Editing a minibinder against a viral mannose-6-phosphate isomerase type II C-terminal domain-containing protein

The target, from a viral metagenome, has this sequence: MQNDQSPPKFVRPWGWYQNIYEDEHSGYKVKIIHVDVGQRLSLQSHNSRSEHWVVVKGIAEITIGKKTFVCNKDSQHYIPIKEIHRLKNVGYEELEIIETQIGSYLGEDDIVRYEDDYGRR

The starting binder is: GIQAEGEAEELIKEAKKSDLSESNRISLVFILEMIKAYARKGDRENFDQWKRILENNLEMIEERNPDLSGKAKRLVAKFYKWLRER

Folding the sequences together gives this model.
Amino acid sequence: MQNDQSPPKFVRPWGWYQNIYEDEHSGYKVKIIHVDVGQRLSLQSHNSRSEHWVVVKGIAEITIGKKTFVCNKDSQHYIPIKEIHRLKNVGYEELEIIETQIGSYLGEDDIVRYEDDYGRR
Amino acid sequence: GIQAEGEAEELIKEAKKSDLSESNRISLVFILEMIKAYARKGDRENFDQWKRILENNLEMIEERNPDLSGKAKRLVAKFYKWLRER
């Protein structure tokens, strides 16, 4: 058995994420994203990937393009390549999202930030 | 004022027992609570933001429950008018 270690957590000011599956040649990556109460990710876009979000826990305020809406457990959302988006935890507990990334380049440096609570570039 | 706030409370109860999916019920109730709170405070900026959020969420549920969607729109219009008259 014994010691199946969980994937490493990548700590961020708003919470943390884990890479559950990634393969250089597959063209997709799966992450679990955890957002602390009251926190949000940057308003962002990606040039080389689309994203599919499934909310598994908590209540999210989701921005996609010019629309902002509230959703929670069992909702799913498609974010096209280059589409502006943001995830915010507006609930009372940790927000948990499964994110599938699909694209030609899936590096963490493929990000354009438009608004960031933490001053990151 | 008070009459619209009571209508909000009744609509929230109706949403909780509606035929919407559990996810849409929770989202709608959450949004209506935020709208009620900001209307009570007289906070026009945040009220307007949450009004837009409501409109986006209602687009997703209107076919399933047009009556509930219509009631939500009318309630928000009452709060909007009241806020302009304060």

All structures and binding effects here, however plausible, are computed predictions rather than measurements.

The first step puts leucine in place of Ile35, in the binder's second helix. Against the starting design, the variant roughly ties on predicted affinity. The starting binder has no reliably modelled position on the target, and Leu35 makes no consistent contact either, so exchanging these similar hydrophobic side chains has little evident to offer. The starting design remains the template, the best design so far, on which each edit is made.

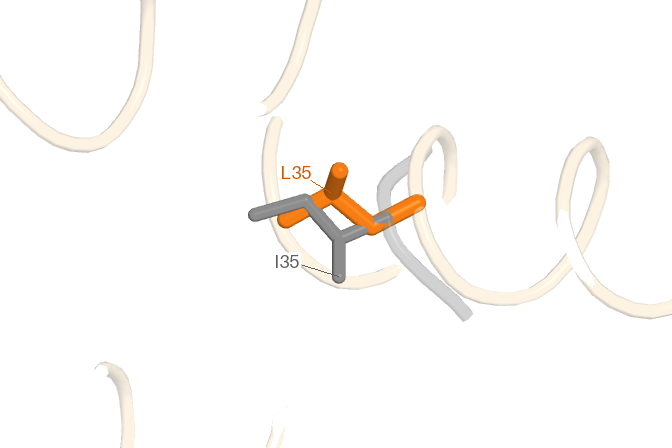
Leucine in place of binder Ile35, with the old side chain gray and the new one orange; target residues, blue in these close-ups, are too distant to be drawn. Each close-up shows one of several predicted models, with close polar atoms joined by dashes; the discussion ignores those that don't recur across predictions.

Methionine in place of Ile53, in the third helix, is predicted to be unfavorable for binding. Methionine is still hydrophobic, though longer and more flexible. Neither version settles convincingly on the target, so there are no contacts to explain the loss, and Ile53 stays.

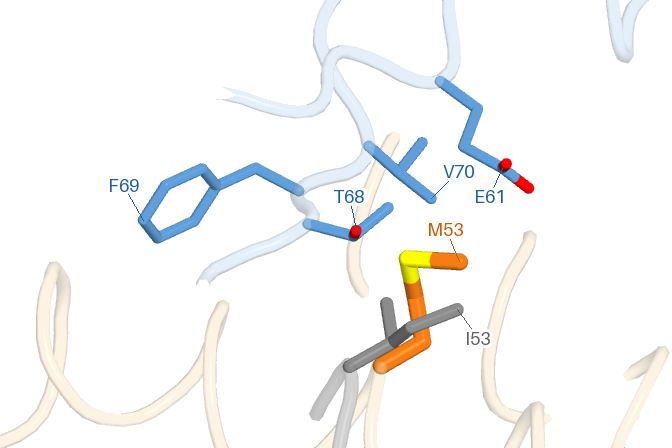
Methionine in place of binder Ile53, with target Glu61, Thr68, Phe69 and Val70.

Here is what serine in place of Asn57, one turn further along, does to this binder: it lowers predicted affinity. Serine shortens the side chain and replaces an amide with a hydroxyl, but with the placement uncertain before and after, no particular interaction can be blamed. The template keeps its asparagine.

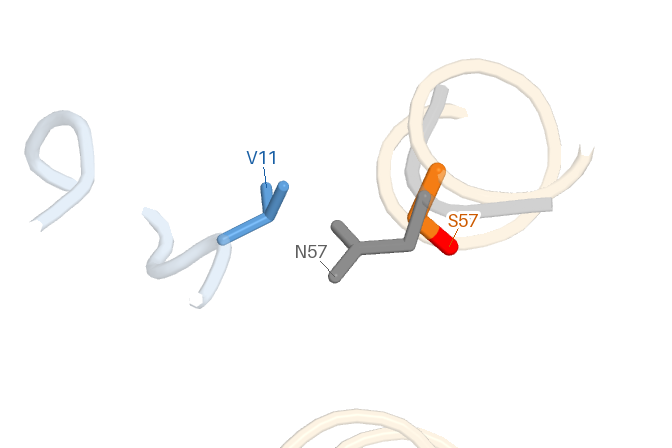
Serine in place of binder Asn57, with target Val11 and the old binder superposed on the new pose.

With asparagine in place of Ile26, in the second helix, predicted binding is greatly enhanced. The binder now takes up a credible position, with Asn26 resting against Asn72 in a target loop. An amide is plausibly a better neighbor for that polar residue than a branched hydrocarbon, although no hydrogen bond between the two is seen. This variant becomes the template.

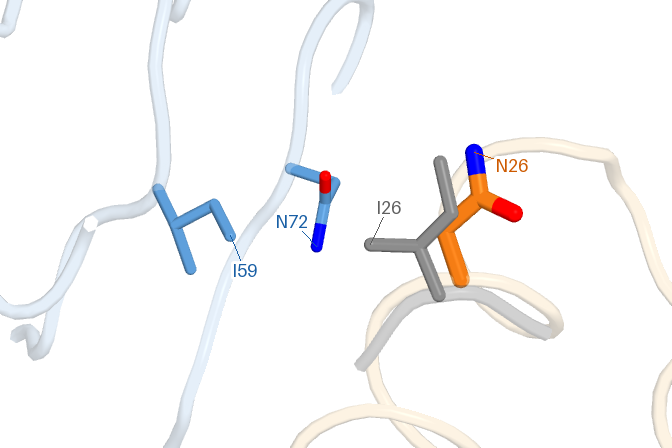
Asparagine in place of binder Ile26, with target Ile59 and Asn72.

The next step combines aspartate in place of Ala4, isoleucine in place of Asn26 and leucine in place of Ile35. Taken together, they appear to disfavor binding strongly in the prediction. Positions 4 and 35 make no lasting contact in either form. Ile26 still touches target Asn72, but its neighbors rearrange: binder Ser23 changes how it hydrogen-bonds to Asn72, Ser27 loses its bond to that residue's backbone, and Phe30 leaves target Val70. Undoing the previous gain at position 26 is the likeliest cause, though this step does not isolate it. None of the three is kept.

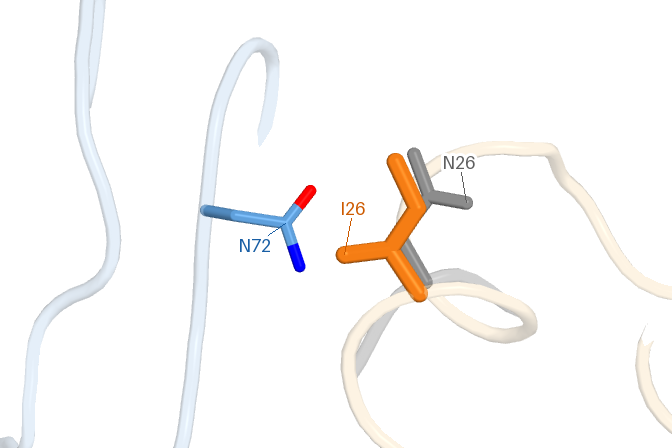
Isoleucine in place of binder Asn26, with target Asn72.

The variant with glutamine in place of Glu9 looks, as modelled, like neither a better nor a worse binder than the template. This first-helix position has no steady partner on the target with or without its charge, and the template is unchanged.

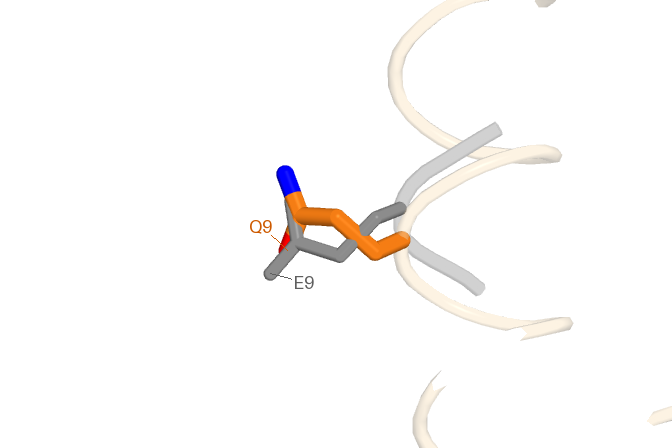
Glutamine in place of binder Glu9, with no target residue near enough to draw.

Against the template, the variant with proline in place of Met60 loses heavily on predicted affinity. Met60 lies against the ring of target Phe69, whereas the proline variant cannot be placed with confidence. Proline lacks both methionine's reach and the backbone NH that a helix needs, so it probably removes a contact and distorts the third helix at once. Met60 stays.

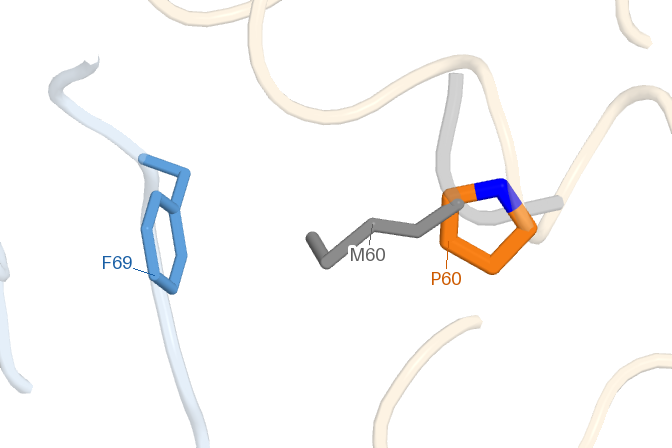
Proline in place of binder Met60, with target Phe69 and the variant superposed on the earlier pose.

Leucine in place of Ile31, in the second helix, is predicted to be favorable for binding. Both side chains touch target Val70, and the contacts that change are on the binder's third helix: Trp50 moves from target Val70 to Val90, and Asn56 shifts its packing from Thr68 to Phe69. Leucine branches further from the backbone and suits a helix better, which may let the two helices seat more comfortably. Leu31 joins the template.

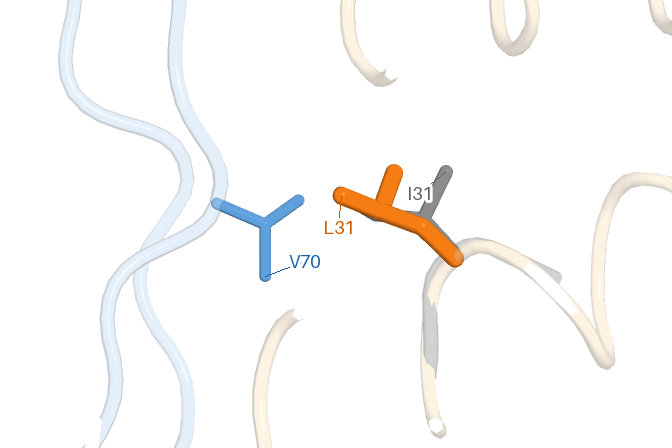
Leucine in place of binder Ile31, with target Val70.

Here is what alanine in place of Ser27, leucine in place of Phe30 and aspartate in place of Asn57 do together: they lower predicted affinity sharply. In the template, Ser27 hydrogen-bonds to the target backbone at Val70 and Asn72, and to the Asn72 side chain. Phe30 covers target Ile59, Val70 and Val90, while Asn57 leans on Phe69 and bonds to the Val70 backbone. The variant has no dependable pose. It lacks a hydroxyl, an aromatic ring and an amide donor, and any of these losses could matter. The edits are dropped.

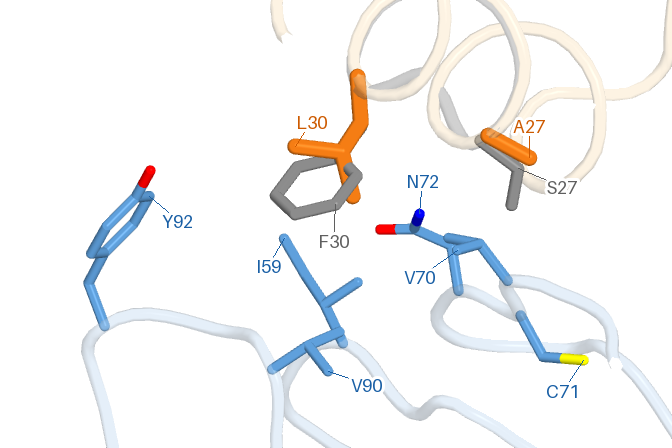
Alanine in place of binder Ser27 and leucine in place of Phe30, superposed on the earlier pose, with target Ile59, Val70, Cys71, Asn72, Val90 and Tyr92.

With alanine in place of Gly6, predicted binding is essentially preserved. Alanine generally steadies a helix, but neither residue engages the target from this spot in the first helix, and the edit is not carried forward.

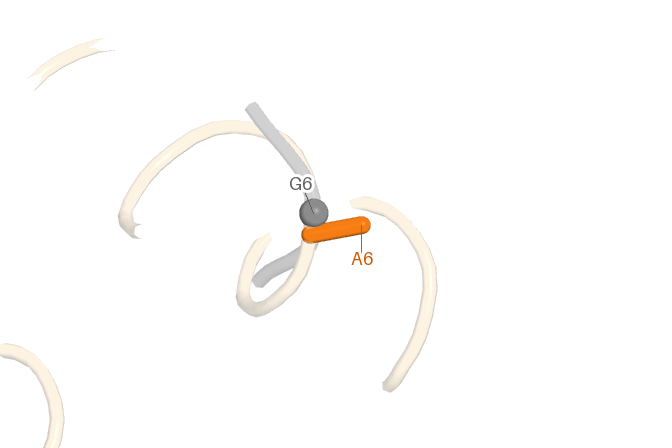
Alanine in place of binder Gly6, with no target residue within drawing range.

Taken as a set, glutamine in place of Ile53, lysine in place of Asn57 and glutamine in place of Glu59 appear to disfavor predicted binding severely. Template Ile53 nestles against target Glu61, Thr68, Phe69 and Val70, Asn57 bonds to the Val70 backbone, and Glu59 forms a salt bridge with target Lys67. The variant no longer docks convincingly. A polar group in a largely hydrophobic contact, a long cation where a short amide fitted, and a lost charge pair are all reasonable suspects that cannot be separated here. The template stands.

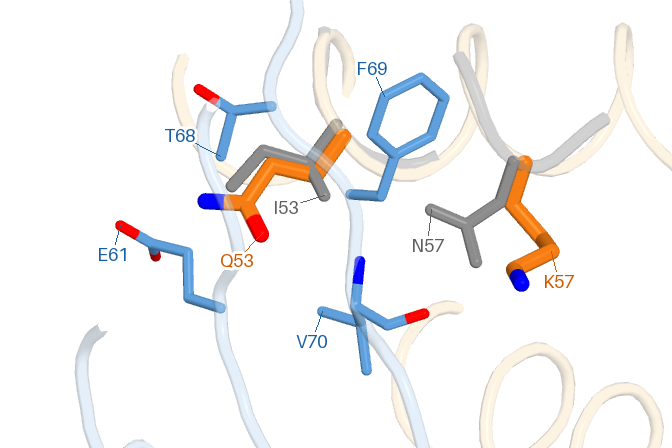
Glutamine in place of binder Ile53 and lysine in place of Asn57, superposed on the earlier pose, with target Glu61, Thr68, Phe69 and Val70.

The variant with tyrosine in place of Gln3, alanine in place of Ser23 and lysine in place of Gln49 looks like a better binder than the template in the prediction. Position 3 makes no steady contact either way, and Ala23, like the serine, only grazes the target around Asn72 to Ser75. Gln49 had no regular partner, but Lys49 forms a salt bridge with target Glu61, despite the nearby positive charge of target Lys88. Binder Arg64 gains hydrogen bonds to target His77 and the Gln76 backbone, and Trp50 returns to Val70 as Ile53 leaves it. The salt bridge is an attractive explanation, but the credit belongs to the group, and all three edits enter the template.

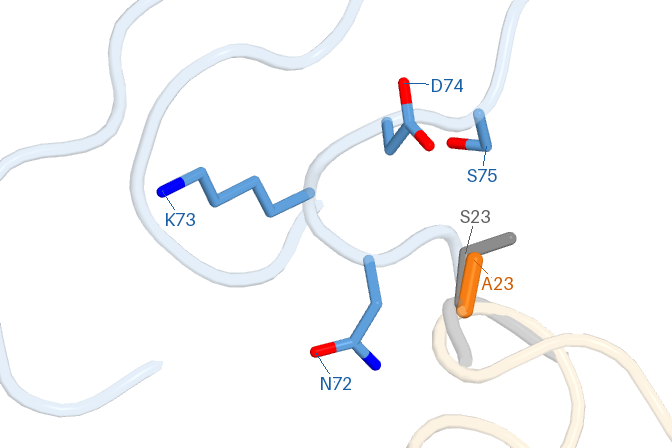
Alanine in place of binder Ser23, with target Asn72, Lys73, Asp74 and Ser75.

Against this template, the variant with serine in place of Asn26 loses by a wide margin on predicted affinity. Serine still touches target Asn72, and binder Ala23 settles against Ser75, but Trp50 comes off Val70 and Arg64 loses its bonds to Gln76 and His77. Since both isoleucine and serine do worse here, neither polarity nor mere contact seems sufficient. Asparagine's particular size and shape may set how the whole binder sits, and it is retained.

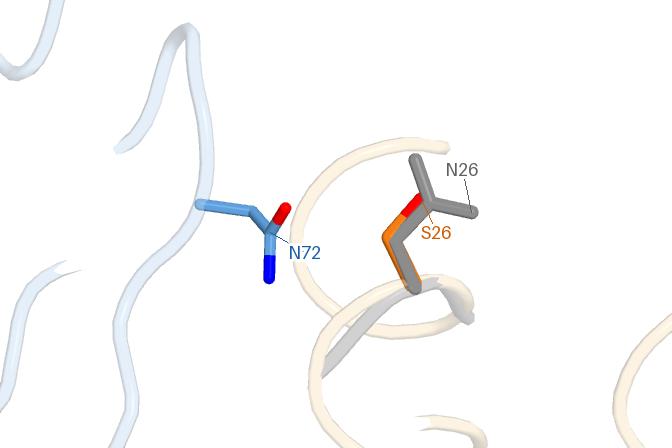
Serine in place of binder Asn26, with target Asn72.

Serine in place of Phe30, serine in place of Asn56 and glycine in place of Glu63 are together predicted to be very unfavorable for binding. Phe30 spans target Ile59, Val70, Val90 and Tyr92, and Ser30 gives up that whole patch for a hydrogen bond to Asn72. Ser56 still reaches target Phe69 but loses asparagine's contact with Lys67 and its bond to the Thr68 backbone. Position 63 has no stable contact, although glycine may loosen the helix. The smaller side chains probably leave too much surface uncovered, and the set is discarded.

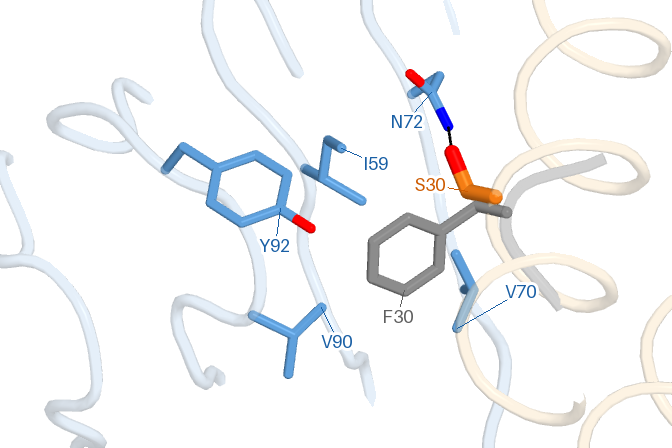
Serine in place of binder Phe30, with target Ile59, Val70, Asn72, Val90 and Tyr92.

Here is what valine in place of Ile53, lysine in place of Asn56 and lysine in place of Met60 do to the binder: they cut predicted affinity steeply. All three original residues touch target Phe69, and the variant has no trustworthy placement. Valine offers less hydrophobic surface, Lys56 would bring a positive charge near target Lys67, and Lys60 would put another beside the aromatic ring. The individual costs are unknown, and nothing is kept.

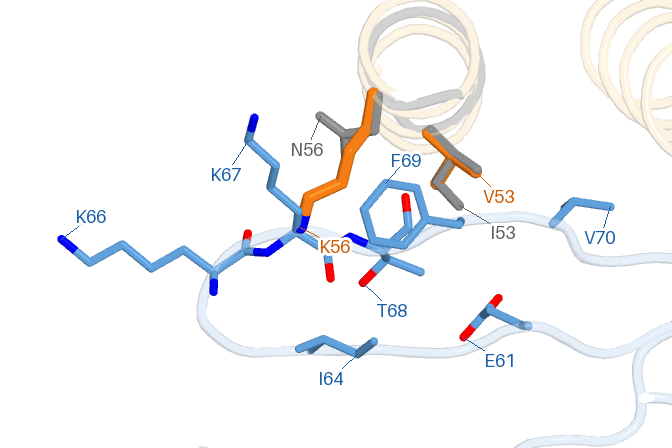
Valine in place of binder Ile53 and lysine in place of Asn56, superposed on the earlier pose, with target residues including Glu61, Lys67, Thr68, Phe69 and Val70.

With methionine in place of Leu31, aspartate in place of Asn56 and histidine in place of Asn57, predicted binding is much diminished. A good deal survives: Met31 touches target Val70, Asp56 keeps the Lys67 contact and the bond to the Thr68 backbone, and His57 still bonds to the Val70 backbone. Both 56 and 57, however, lose contact with target Phe69. This suggests that the backbone bonds are not enough without close packing around the ring, though Met31 may share the blame. The template is unchanged.

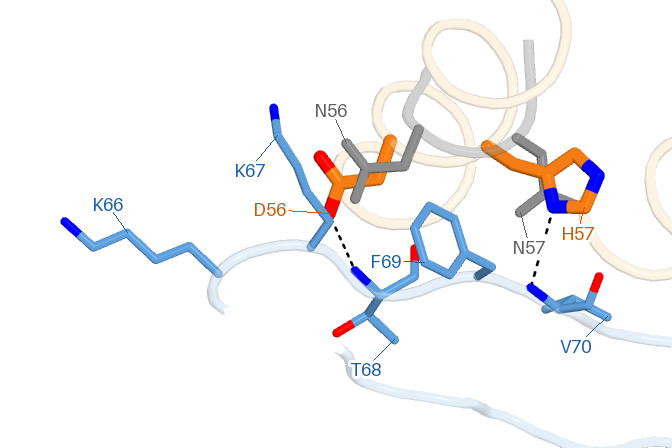
Aspartate in place of binder Asn56 and histidine in place of Asn57, with target Lys66 through Val70.

Taken on its own, aspartate in place of Phe30 appears to disfavor binding in the model. Like serine before it, aspartate hydrogen-bonds to target Asn72 and abandons Ile59, Val70, Val90 and Tyr92. With the position now isolated, the natural inference is that this polar bond does not repay the loss of an aromatic ring over a hydrophobic patch. Phe30 stays.

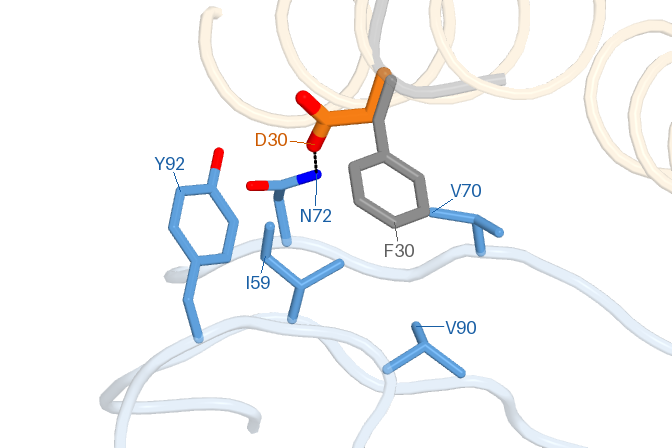
Aspartate in place of binder Phe30, with target Ile59, Val70, Asn72, Val90 and Tyr92.

The variant with leucine in place of each of Ile53, Asn56 and Arg64 looks like a far worse binder than the template, as computed. The binder shifts on the target. Position 53 moves from Thr68 and Phe69 to Val70 and Val90, Leu56 meets Glu61 and Thr68 without the backbone bond, and Leu64 loses arginine's hold on Gln76 and His77. Binder Tyr38 and Asn46 pick up target Tyr92, and Lys49 bonds to the Val90 backbone, but Asn26 leaves Asn72 and Ser27 leaves Val70. The polar side chains may have been fixing the binder's register, which leucines cannot do in the same way. These edits are dropped.

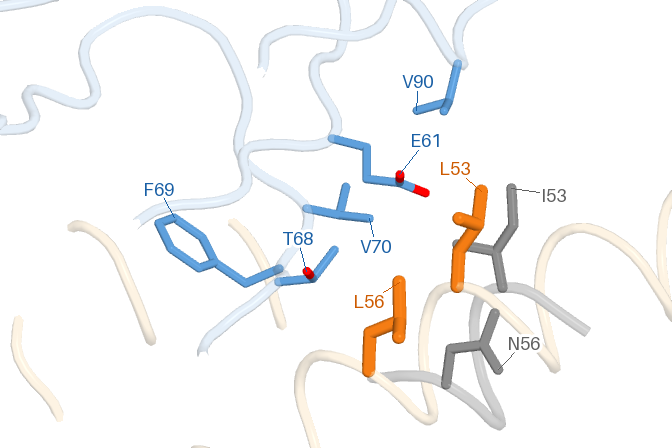
Leucine in place of binder Ile53 and Asn56, with target Glu61, Thr68, Phe69, Val70 and Val90 and the old binder superposed on the new pose.

The best design overall therefore carries Tyr3, Ala23, Asn26, Leu31 and Lys49. It has a confidently modelled interface and is predicted to bind far better than the starting design. Its sequence is: GIYAEGEAEELIKEAKKSDLSEANRNSLVFLLEMIKAYARKGDRENFDKWKRILENNLEMIEERNPDLSGKAKRLVAKFYKWLRER

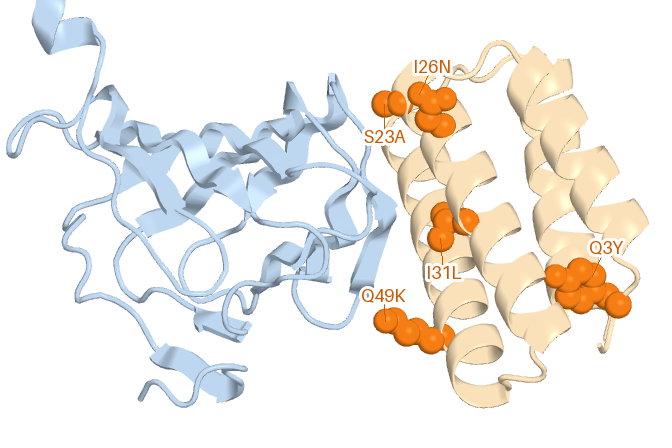
The whole final complex, with the target pale blue, the binder pale orange and the side chains that differ from the start as orange spheres.

The predictions favor a binder that lays two helices along the target strand from Lys67 to Cys71, covering its side chains and hydrogen-bonding to its backbone. On the second helix, they favor asparagine at 26 beside target Asn72, leucine at 31 against Val70, and phenylalanine at 30 over Ile59, Val70, Val90 and Tyr92, each supported by a single edit. The hydroxyl of Ser27 ties down Val70 and Asn72, though it is tested only in combination.

On the third helix, the favored arrangement has hydrophobic Trp50 on target Val70, with Ile53 and Met60 around Phe69. The amides of Asn56 and Asn57 flank that ring while bonding to the backbone of Thr68 and Val70. At the edges, binder Lys49 pairs with target Glu61, Glu59 with Lys67, and Arg64 with Gln76 and His77, although none of these is tested alone.

The predictions argue against isoleucine or serine at 26, small polar residues at 30, proline at 60, and combinations that disturb the packing around target Phe69 or trade the hydrogen-bonding side chains for leucine. Mild edits away from the interface, at 6, 9 and 35, are expected to make little difference.